# Shaping a nanobody against a Paenibacillus antitoxin domain

The surface this nanobody covers is part helix and part loop, with aromatic side chains, methionines, prolines and alanines lying among several charged residues. It belongs to the Antitoxin Xre/MbcA/ParS-like toxin-binding domain-containing protein from Paenibacillus.

Target sequence: MRDIYLKEFKPENWANMVQIYQERYAQVDPAIRAKVVESKIPKEIQIVLLPDMGEYLLTWMDRKVPALGNETPLDYLKSEEGTKALKAAILRMPR

Starting nanobody sequence: EVQLVESGGRLVRTGGSLRLSCAASGRTDSIEALGWFRQAPGKEREVVAAINISFDWAWHADFVKGRFTISRDNAKNTVYLQMNSLKPEDTAVYYCAASTRDTSKGDYDYWGQGTQVTVSS

The predicted pose of the binder on its target:
Amino acid sequence: MRDIYLKEFKPENWANMVQIYQERYAQVDPAIRAKVVESKIPKEIQIVLLPDMGEYLLTWMDRKVPALGNETPLDYLKSEEGTKALKAAILRMPR
Amino acid sequence: EVQLVESGGRLVRTGGSLRLSCAASGRTDSIEALGWFRQAPGKEREVVAAINISFDWAWHADFVKGRFTISRDNAKNTVYLQMNSLKPEDTAVYYCAASTRDTSKGDYDYWGQGTQVTVSS
Repeated sequence: MRDIYLKEFKPENWANMVQIYQERYAQVDPAIRAKVVESKIPKEIQIVLLPDMGEYLLTWMDRKVPALGNETPLDYLKSEEGTKALKAAILRMPR
Repeated sequence: EVQLVESGGRLVRTGGSLRLSCAASGRTDSIEALGWFRQAPGKEREVVAAINISFDWAWHADFVKGRFTISRDNAKNTVYLQMNSLKPEDTAVYYCAASTRDTSKGDYDYWGQGTQVTVSS
């Protein structure tokens, strides 16, 4: 799964998604945002996921996810290539 | 292909509760998400809640928070919508929808025929 997502990753599409989520991220409860801001989750991923997942984002980061080949988002974040693959996977999420 | 059949819609009084079911059949192993939508007469269809199976999370629209809960049977391709504290404005046809691996990214392409929920004063 990682290689497929990595080949699909387009930085332009990711940047657009981050921009779209900026306003929704600013509207997240400041108490919830404060809990996540201290995490090791990259800021752009926080911006895109926190408005939809809330605090569950912290739990989700360590769960085995079927769309990630039953690896965890934290496993993906261990490398630059894995991080790009995770961003590409997030761009595919049904919403 | 995927087929979706909703059931459980009926007339209930304001403040009442109702549980909707959606049974999926066909190529159910391809389903990545299942959701509930609703449409009242003369209004646009709106999303109520969804379970994202592939990404392992669920969410609910703000207008139903605390009142409606989406859930899924462990062993079955059946999703439920538990509706509590019903209001007349919840009156609508409720639709189950699915997103699959063959669907355009993020879209819901498979829809049931709907089940009518009517909430009286």

The target's helices contribute Tyr5, Asp52, Met53, Tyr56, Trp60, Ala89 and Arg92 to the site, while its loops supply Arg63 through Ala67 and Met93 through Arg95. All structures here are computed, so every effect on binding is a prediction and not a measurement.

Each design makes one mutation in the parent sequence, meaning the best nanobody so far. The mutations fall in the binding loops CDR2 and CDR3.

## 1. Phe55Tyr

Phe55Tyr, in CDR2, is predicted to improve binding. The starting nanobody has no reliable placement on the target, but this design does. Tyr55 lies against target Ala67, Ala89, Met93 and Pro94, its backbone hydrogen bonds to target Trp60, and its side chain bonds to the backbone of Ala89. The added hydroxyl may help seat the ring among these largely nonpolar neighbors. Tyr55 enters the parent sequence.

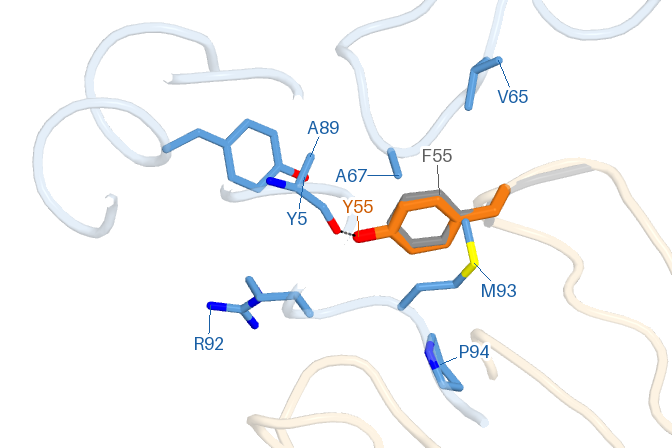
Phe55Tyr, with the old side chain in gray, the new one in orange, and target residues including Ala67, Ala89, Met93 and Pro94 in blue. In every panel, a dashed line is a polar contact in that particular model; the description keeps to bonds found in a majority of the models.

## 2. Asp56Glu

Asp56Glu, also in CDR2, is predicted to weaken binding. The binder's Asp56 forms a salt bridge with target Arg63 and uses its backbone to hydrogen bond to target Tyr56. With glutamate, the nanobody cannot be placed with confidence. Since the charge is the same, the longer side chain probably suits the local geometry less well. Asp56 stays.

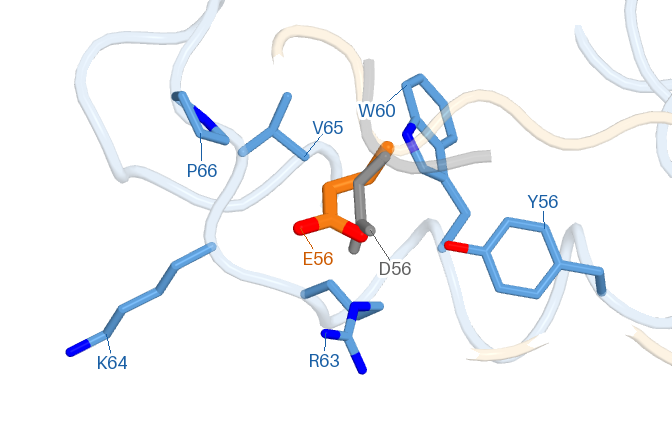
Asp56Glu, with target residues including Tyr56, Trp60 and Arg63.

## 3. Arg101Tyr

In CDR3, Arg101Tyr is computed to be unfavorable. Arg101 only grazes target Arg92, yet the tyrosine design has no dependable bound arrangement. So faint a contact does not explain the result, and the parent sequence keeps its arginine.

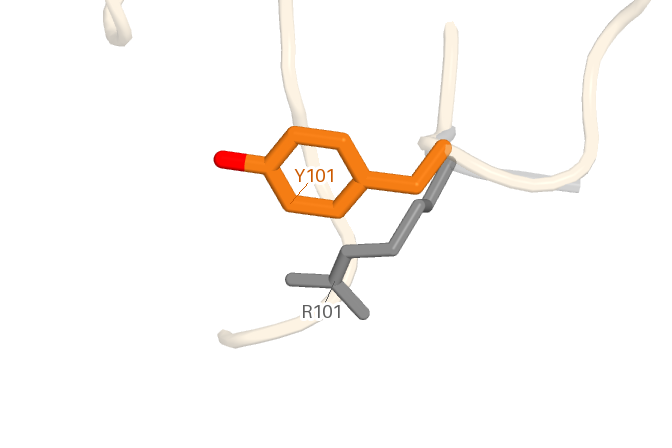
Arg101Tyr laid onto the earlier design's pose, with no target residue near enough to be drawn.

## 4. Tyr108Trp

With Tyr108Trp, predicted binding is greatly reduced. This CDR3 tyrosine just brushes target Arg95, and with tryptophan the nanobody's position becomes uncertain. The larger ring might disturb the loop's own shape, though the contacts do not establish this. Tyr108 is retained.

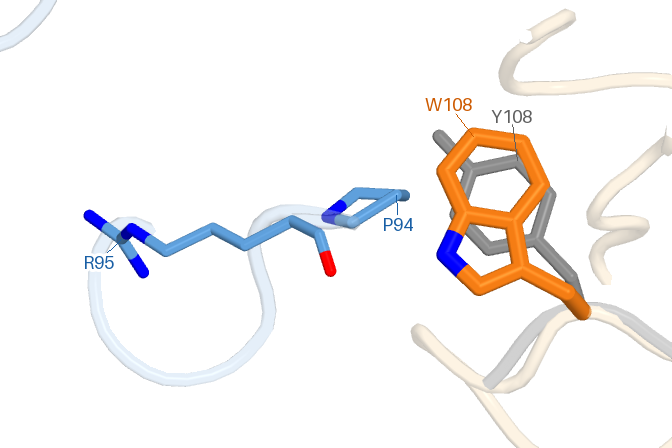
Tyr108Trp laid onto the earlier design's pose, beside target Pro94 and Arg95.

## 5. Ser104Leu

Ser104Leu is predicted to strengthen binding. Serine at this CDR3 position makes no consistent contact, whereas leucine rests against target Arg95. Arginine has a hydrocarbon stretch below its charged tip, which can make it a good partner for a nonpolar side chain.

The nanobody also shifts on the target. Its Ala33 loses contact with target Pro94, and its Asn52 and Tyr55 lose their hydrogen bonds to the backbones of target Pro94 and Ala89, respectively. The new arrangement apparently outweighs these losses, and Leu104 is carried forward.

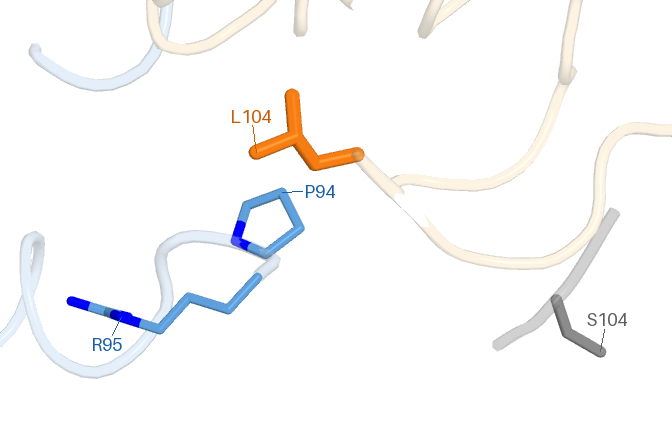
Ser104Leu, with the old binder laid onto the new pose next to target Pro94 and Arg95.

## 6. Asn52Trp

Asn52Trp is predicted to impair binding severely. The binder's Asn52, in CDR2, sits against target Pro94, and the tryptophan design yields no convincing complex. Aromatic rings often stack well on proline, but there may be too little room for one here. The mutation is dropped.

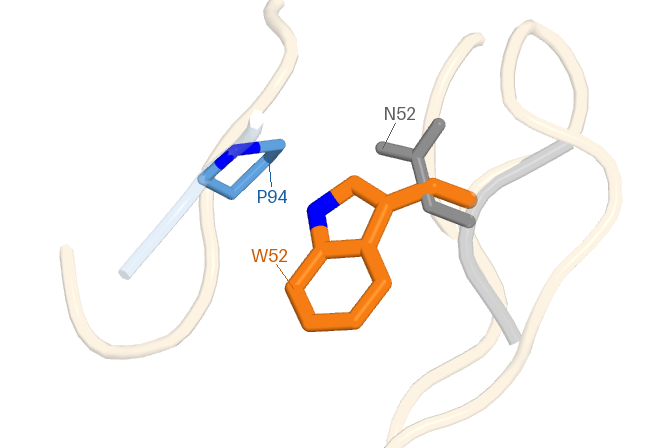
Asn52Trp beside target Pro94.

## 7. Asp102Tyr

Asp102Tyr leaves predicted binding essentially unchanged. Both residues at this CDR3 position contact target Pro94. Tyrosine adds a hydrogen bond to the backbone of target Arg92, and the binder's Tyr55 regains its bond to target Ala89. Extra hydrogen bonds need not bring a net gain, perhaps because polar groups must give up water to form them. Asp102 remains in the parent sequence.

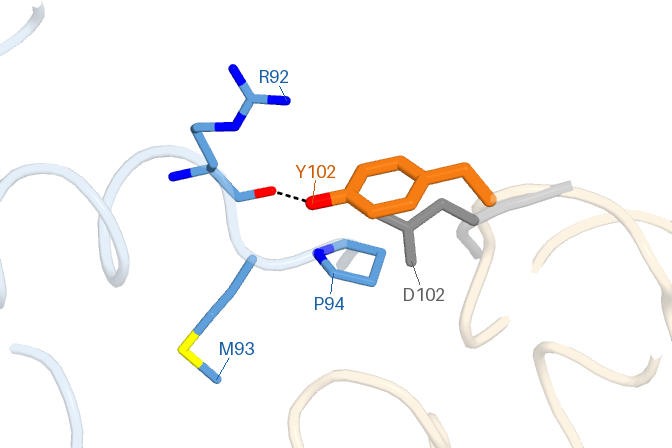
Asp102Tyr with target Arg92, Met93 and Pro94.

## 8. Tyr55Val

Tyr55Val is computed to be strongly unfavorable. In the parent sequence, Tyr55 touches target Ala67, Arg92, Met93 and Pro94 while its backbone bonds to target Trp60. With valine, no reliable binding mode emerges. A short, branched side chain probably cannot span the surface that the ring covers, and tyrosine stays.

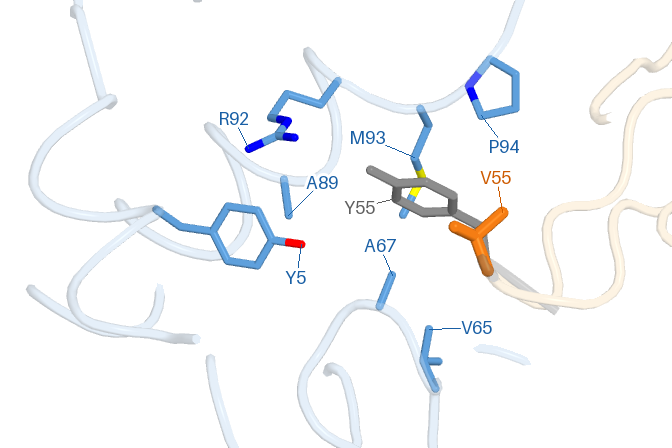
Tyr55Val among target residues including Ala67, Arg92, Met93 and Pro94.

## 9. Ser54Val

With Ser54Val in CDR2, predicted binding is improved. Valine preserves the serine's backbone-to-backbone hydrogen bond with target Ala67 and adds packing against that residue. Next door, the binder's Tyr55 recovers both its packing and its hydrogen bond with target Ala89. A compact nonpolar group is a natural match for alanine and may also help position the neighboring ring. Val54 joins the parent sequence.

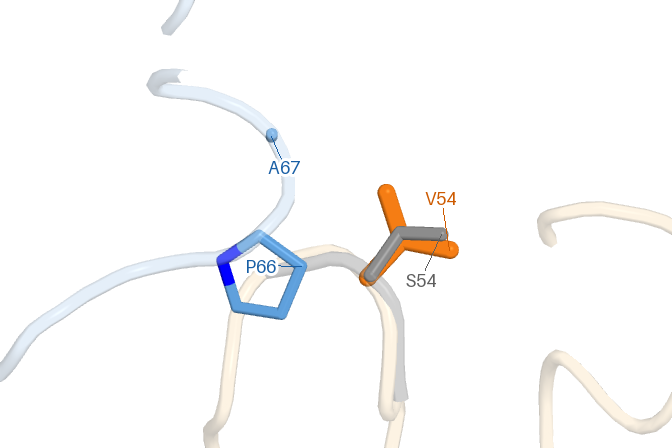
Ser54Val beside target Pro66 and Ala67.

## 10. Tyr55Leu

Tyr55Leu is predicted to weaken binding sharply. Tyrosine fits among target Ala67, Ala89, Met93 and Pro94, with hydrogen bonds to Trp60 and Ala89, while the leucine design cannot be positioned reliably. Together with the valine result, this suggests that hydrophobicity alone is insufficient and that a broad, flat ring matters. Tyr55 is kept.

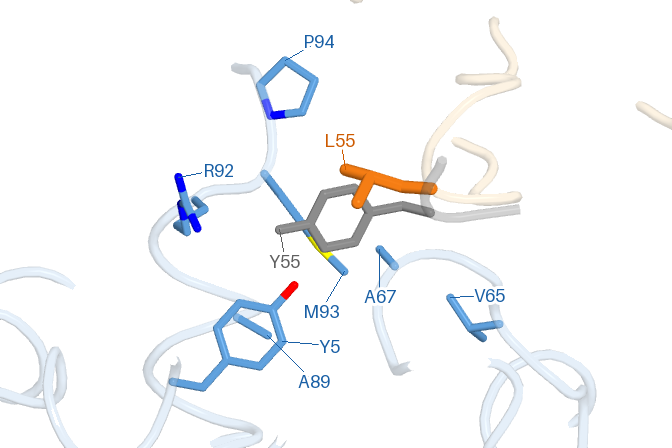
Tyr55Leu, with target residues including Ala67, Ala89, Met93 and Pro94.

## 11. Val54Leu

Val54Leu is predicted to impair binding. Leucine retains the backbone bond and packing with target Ala67 and also reaches target Pro66. However, the binder's Tyr55 loses its packing and hydrogen bond with target Ala89. The longer side chain may gain its contact at the expense of its neighbor's fit. The parent sequence keeps Val54.

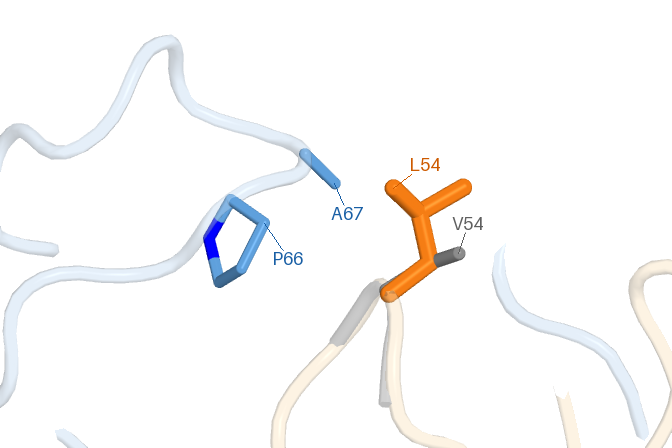
Val54Leu next to target Pro66 and Ala67.

## 12. Thr103His

Thr103His, in CDR3, is computed to be highly unfavorable. Either side chain only skims target Pro94, and the contact changes lie elsewhere. The binder's Ile51 gains packing with target Tyr56, and its Asp56 gains hydrogen bonds to target Tyr56 and Trp60. Meanwhile, its Tyr55 loses hold of target Ala89, and its Leu104 comes off target Pro94.

Histidine may therefore act indirectly, nudging the interface into a poorer arrangement. Thr103 stays.

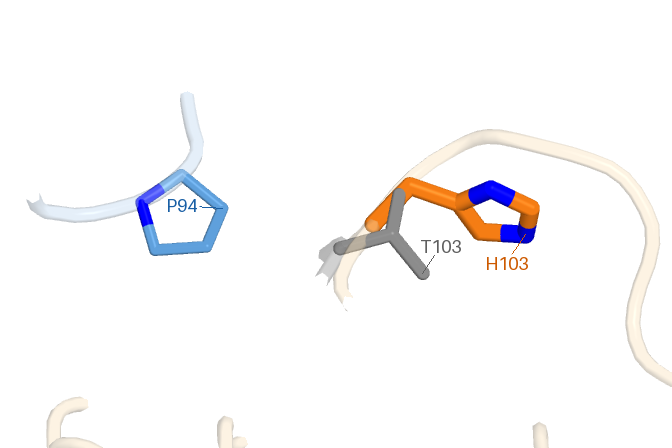
Thr103His near target Pro94.

## 13. Val54Gln

With Val54Gln, predicted binding is reduced. Glutamine keeps the backbone bond to target Ala67 but lacks valine's packing there. Packing also disappears between binder Tyr55 and target Ala89, and between binder Asp102 and target Pro94. A long polar side chain seems a poor match for this small nonpolar patch, and valine is retained.

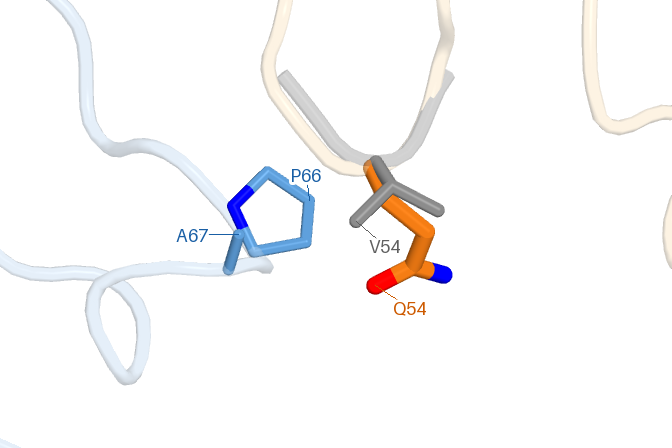
Val54Gln with target Pro66 and Ala67.

## 14. Tyr55Trp

Tyr55Trp is computed to be roughly neutral. Tryptophan maintains the backbone bond to target Trp60 and the contacts with target Ala67, Ala89, Met93 and Pro94. It adds packing against target Arg92 but lacks the hydrogen bond to Ala89. That bond thus appears dispensable, possibly because the wider ring compensates. With no clear gain, the parent sequence keeps Tyr55.

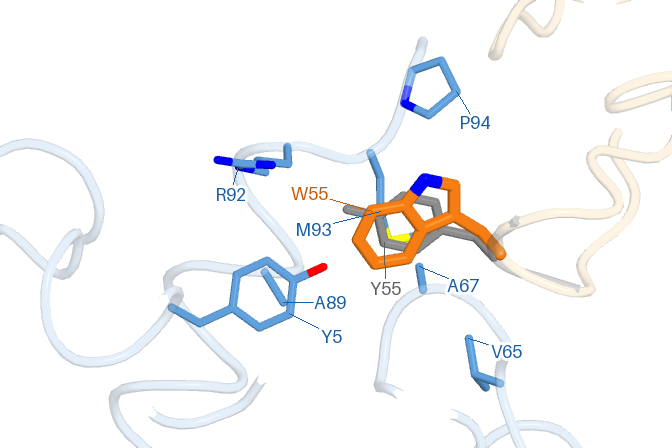
Tyr55Trp among target residues including Ala67, Ala89, Arg92, Met93 and Pro94.

## 15. Asp102Gly

Asp102Gly is predicted to weaken binding greatly. Aspartate leans on target Pro94, which glycine hardly reaches. The wider changes match those of Thr103His: binder Ile51 and Asp56 gain contacts around target Tyr56 and Trp60, while binder Tyr55 and Leu104 part from target Ala89 and Pro94, respectively. Removing the side chain probably costs packing and may make CDR3 too flexible. Glycine is not adopted.

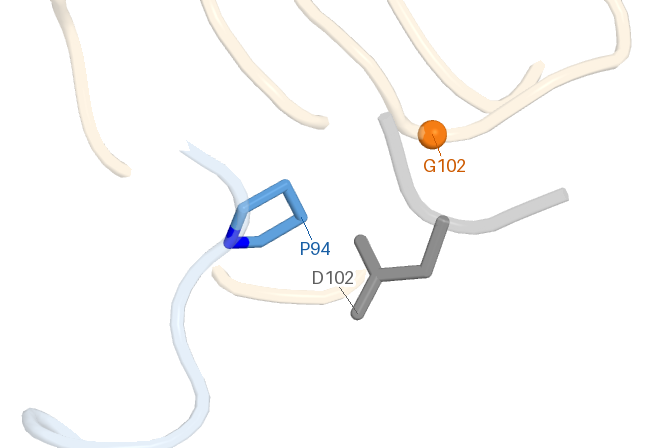
Asp102Gly beside target Pro94.

## 16. Asn52Val

After Asn52Val, predicted binding is about the same. Asparagine now makes only marginal contact with target Pro94, whereas valine packs against it. Binder Val54 also reaches target Pro66, and binder Asp56 trades its backbone bond to target Tyr56 for a side-chain bond and packing. Against this, binder Tyr55 loses its contacts with target Ala89. The gains and losses seem to cancel, and Asn52 remains.

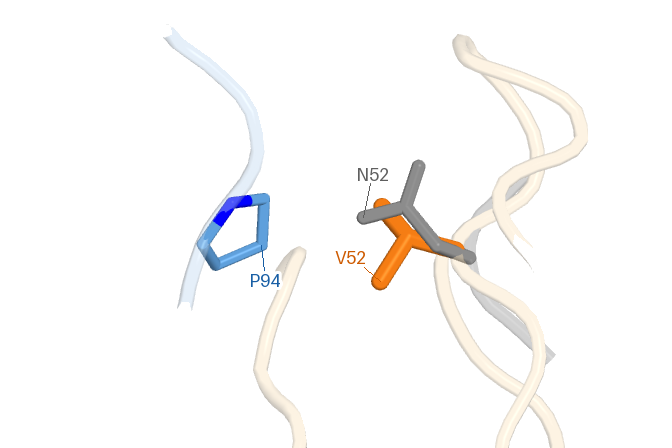
Asn52Val next to target Pro94.

## 17. Asp102Asn

Asp102Asn is computed to be favorable. Asparagine rests on target Pro94 just as aspartate does, so the contacts do not explain the gain. A neutral group of similar size may be easier to hold against a nonpolar ring. Charge removal cannot be the whole story, since tyrosine and glycine are also uncharged and bring no benefit. Asn102 is carried forward.

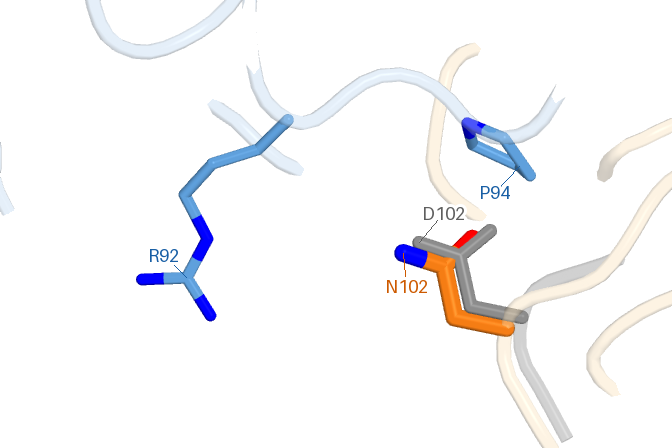
Asp102Asn with target Arg92 and Pro94.

## 18. Asn52Phe

Asn52Phe is predicted to impair binding. Phenylalanine turns asparagine's glancing contact with target Pro94 into packing, but binder Tyr55 loses its packing and hydrogen bond with target Ala89. Valine incurs those same losses without a net penalty, so size is the likelier explanation: valine is tolerated, phenylalanine is worse, and tryptophan is far worse. Asn52 is kept.

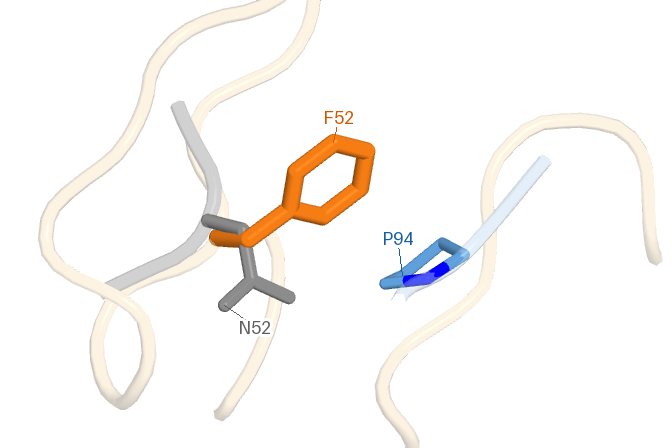
Asn52Phe near target Pro94.

## The best design and what the target favors

The best design combines Ser54Val/Phe55Tyr/Asp102Asn/Ser104Leu. Its predicted binding is greatly improved over the start, although confidence in the modeled interface is only moderate.

Final nanobody sequence: EVQLVESGGRLVRTGGSLRLSCAASGRTDSIEALGWFRQAPGKEREVVAAINIVYDWAWHADFVKGRFTISRDNAKNTVYLQMNSLKPEDTAVYYCAASTRNTLKGDYDYWGQGTQVTVSS

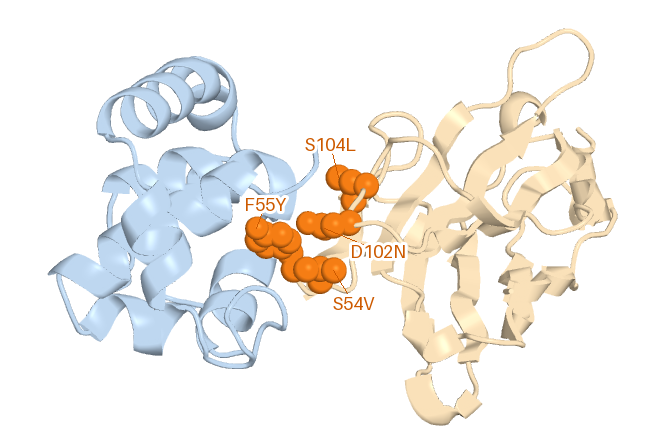
The whole final complex, with the target in pale blue, the binder in pale orange, and the side chains that differ from the start as orange spheres.

Binder positions 54 to 57 in CDR2 carry much of the modeled interface. At 54, the predictions favor compact, nonpolar valine against target Ala67. At 55, they favor an aromatic ring bearing a polar group, with tyrosine and tryptophan about equal, to cover target Ala67, Ala89, Arg92, Met93 and Pro94. At 56, they prefer the short acid aspartate, paired with target Arg63. The binder's Trp57 lies against target Asp52, Met53, Tyr56 and Met93, though no design tests an alternative there.

In CDR3, the predictions favor a small neutral amide at 102 against target Pro94, and nonpolar leucine at 104 against target Pro94 and Arg95.

They argue against aromatic bulk at binder position 52, longer side chains at 54 or 56, aliphatic residues at 55, and glycine at 102. They also favor leaving the binder's Arg101, Thr103 and Tyr108 in place: these scarcely meet the target, yet the ring-bearing replacement tried at each is predicted to weaken binding.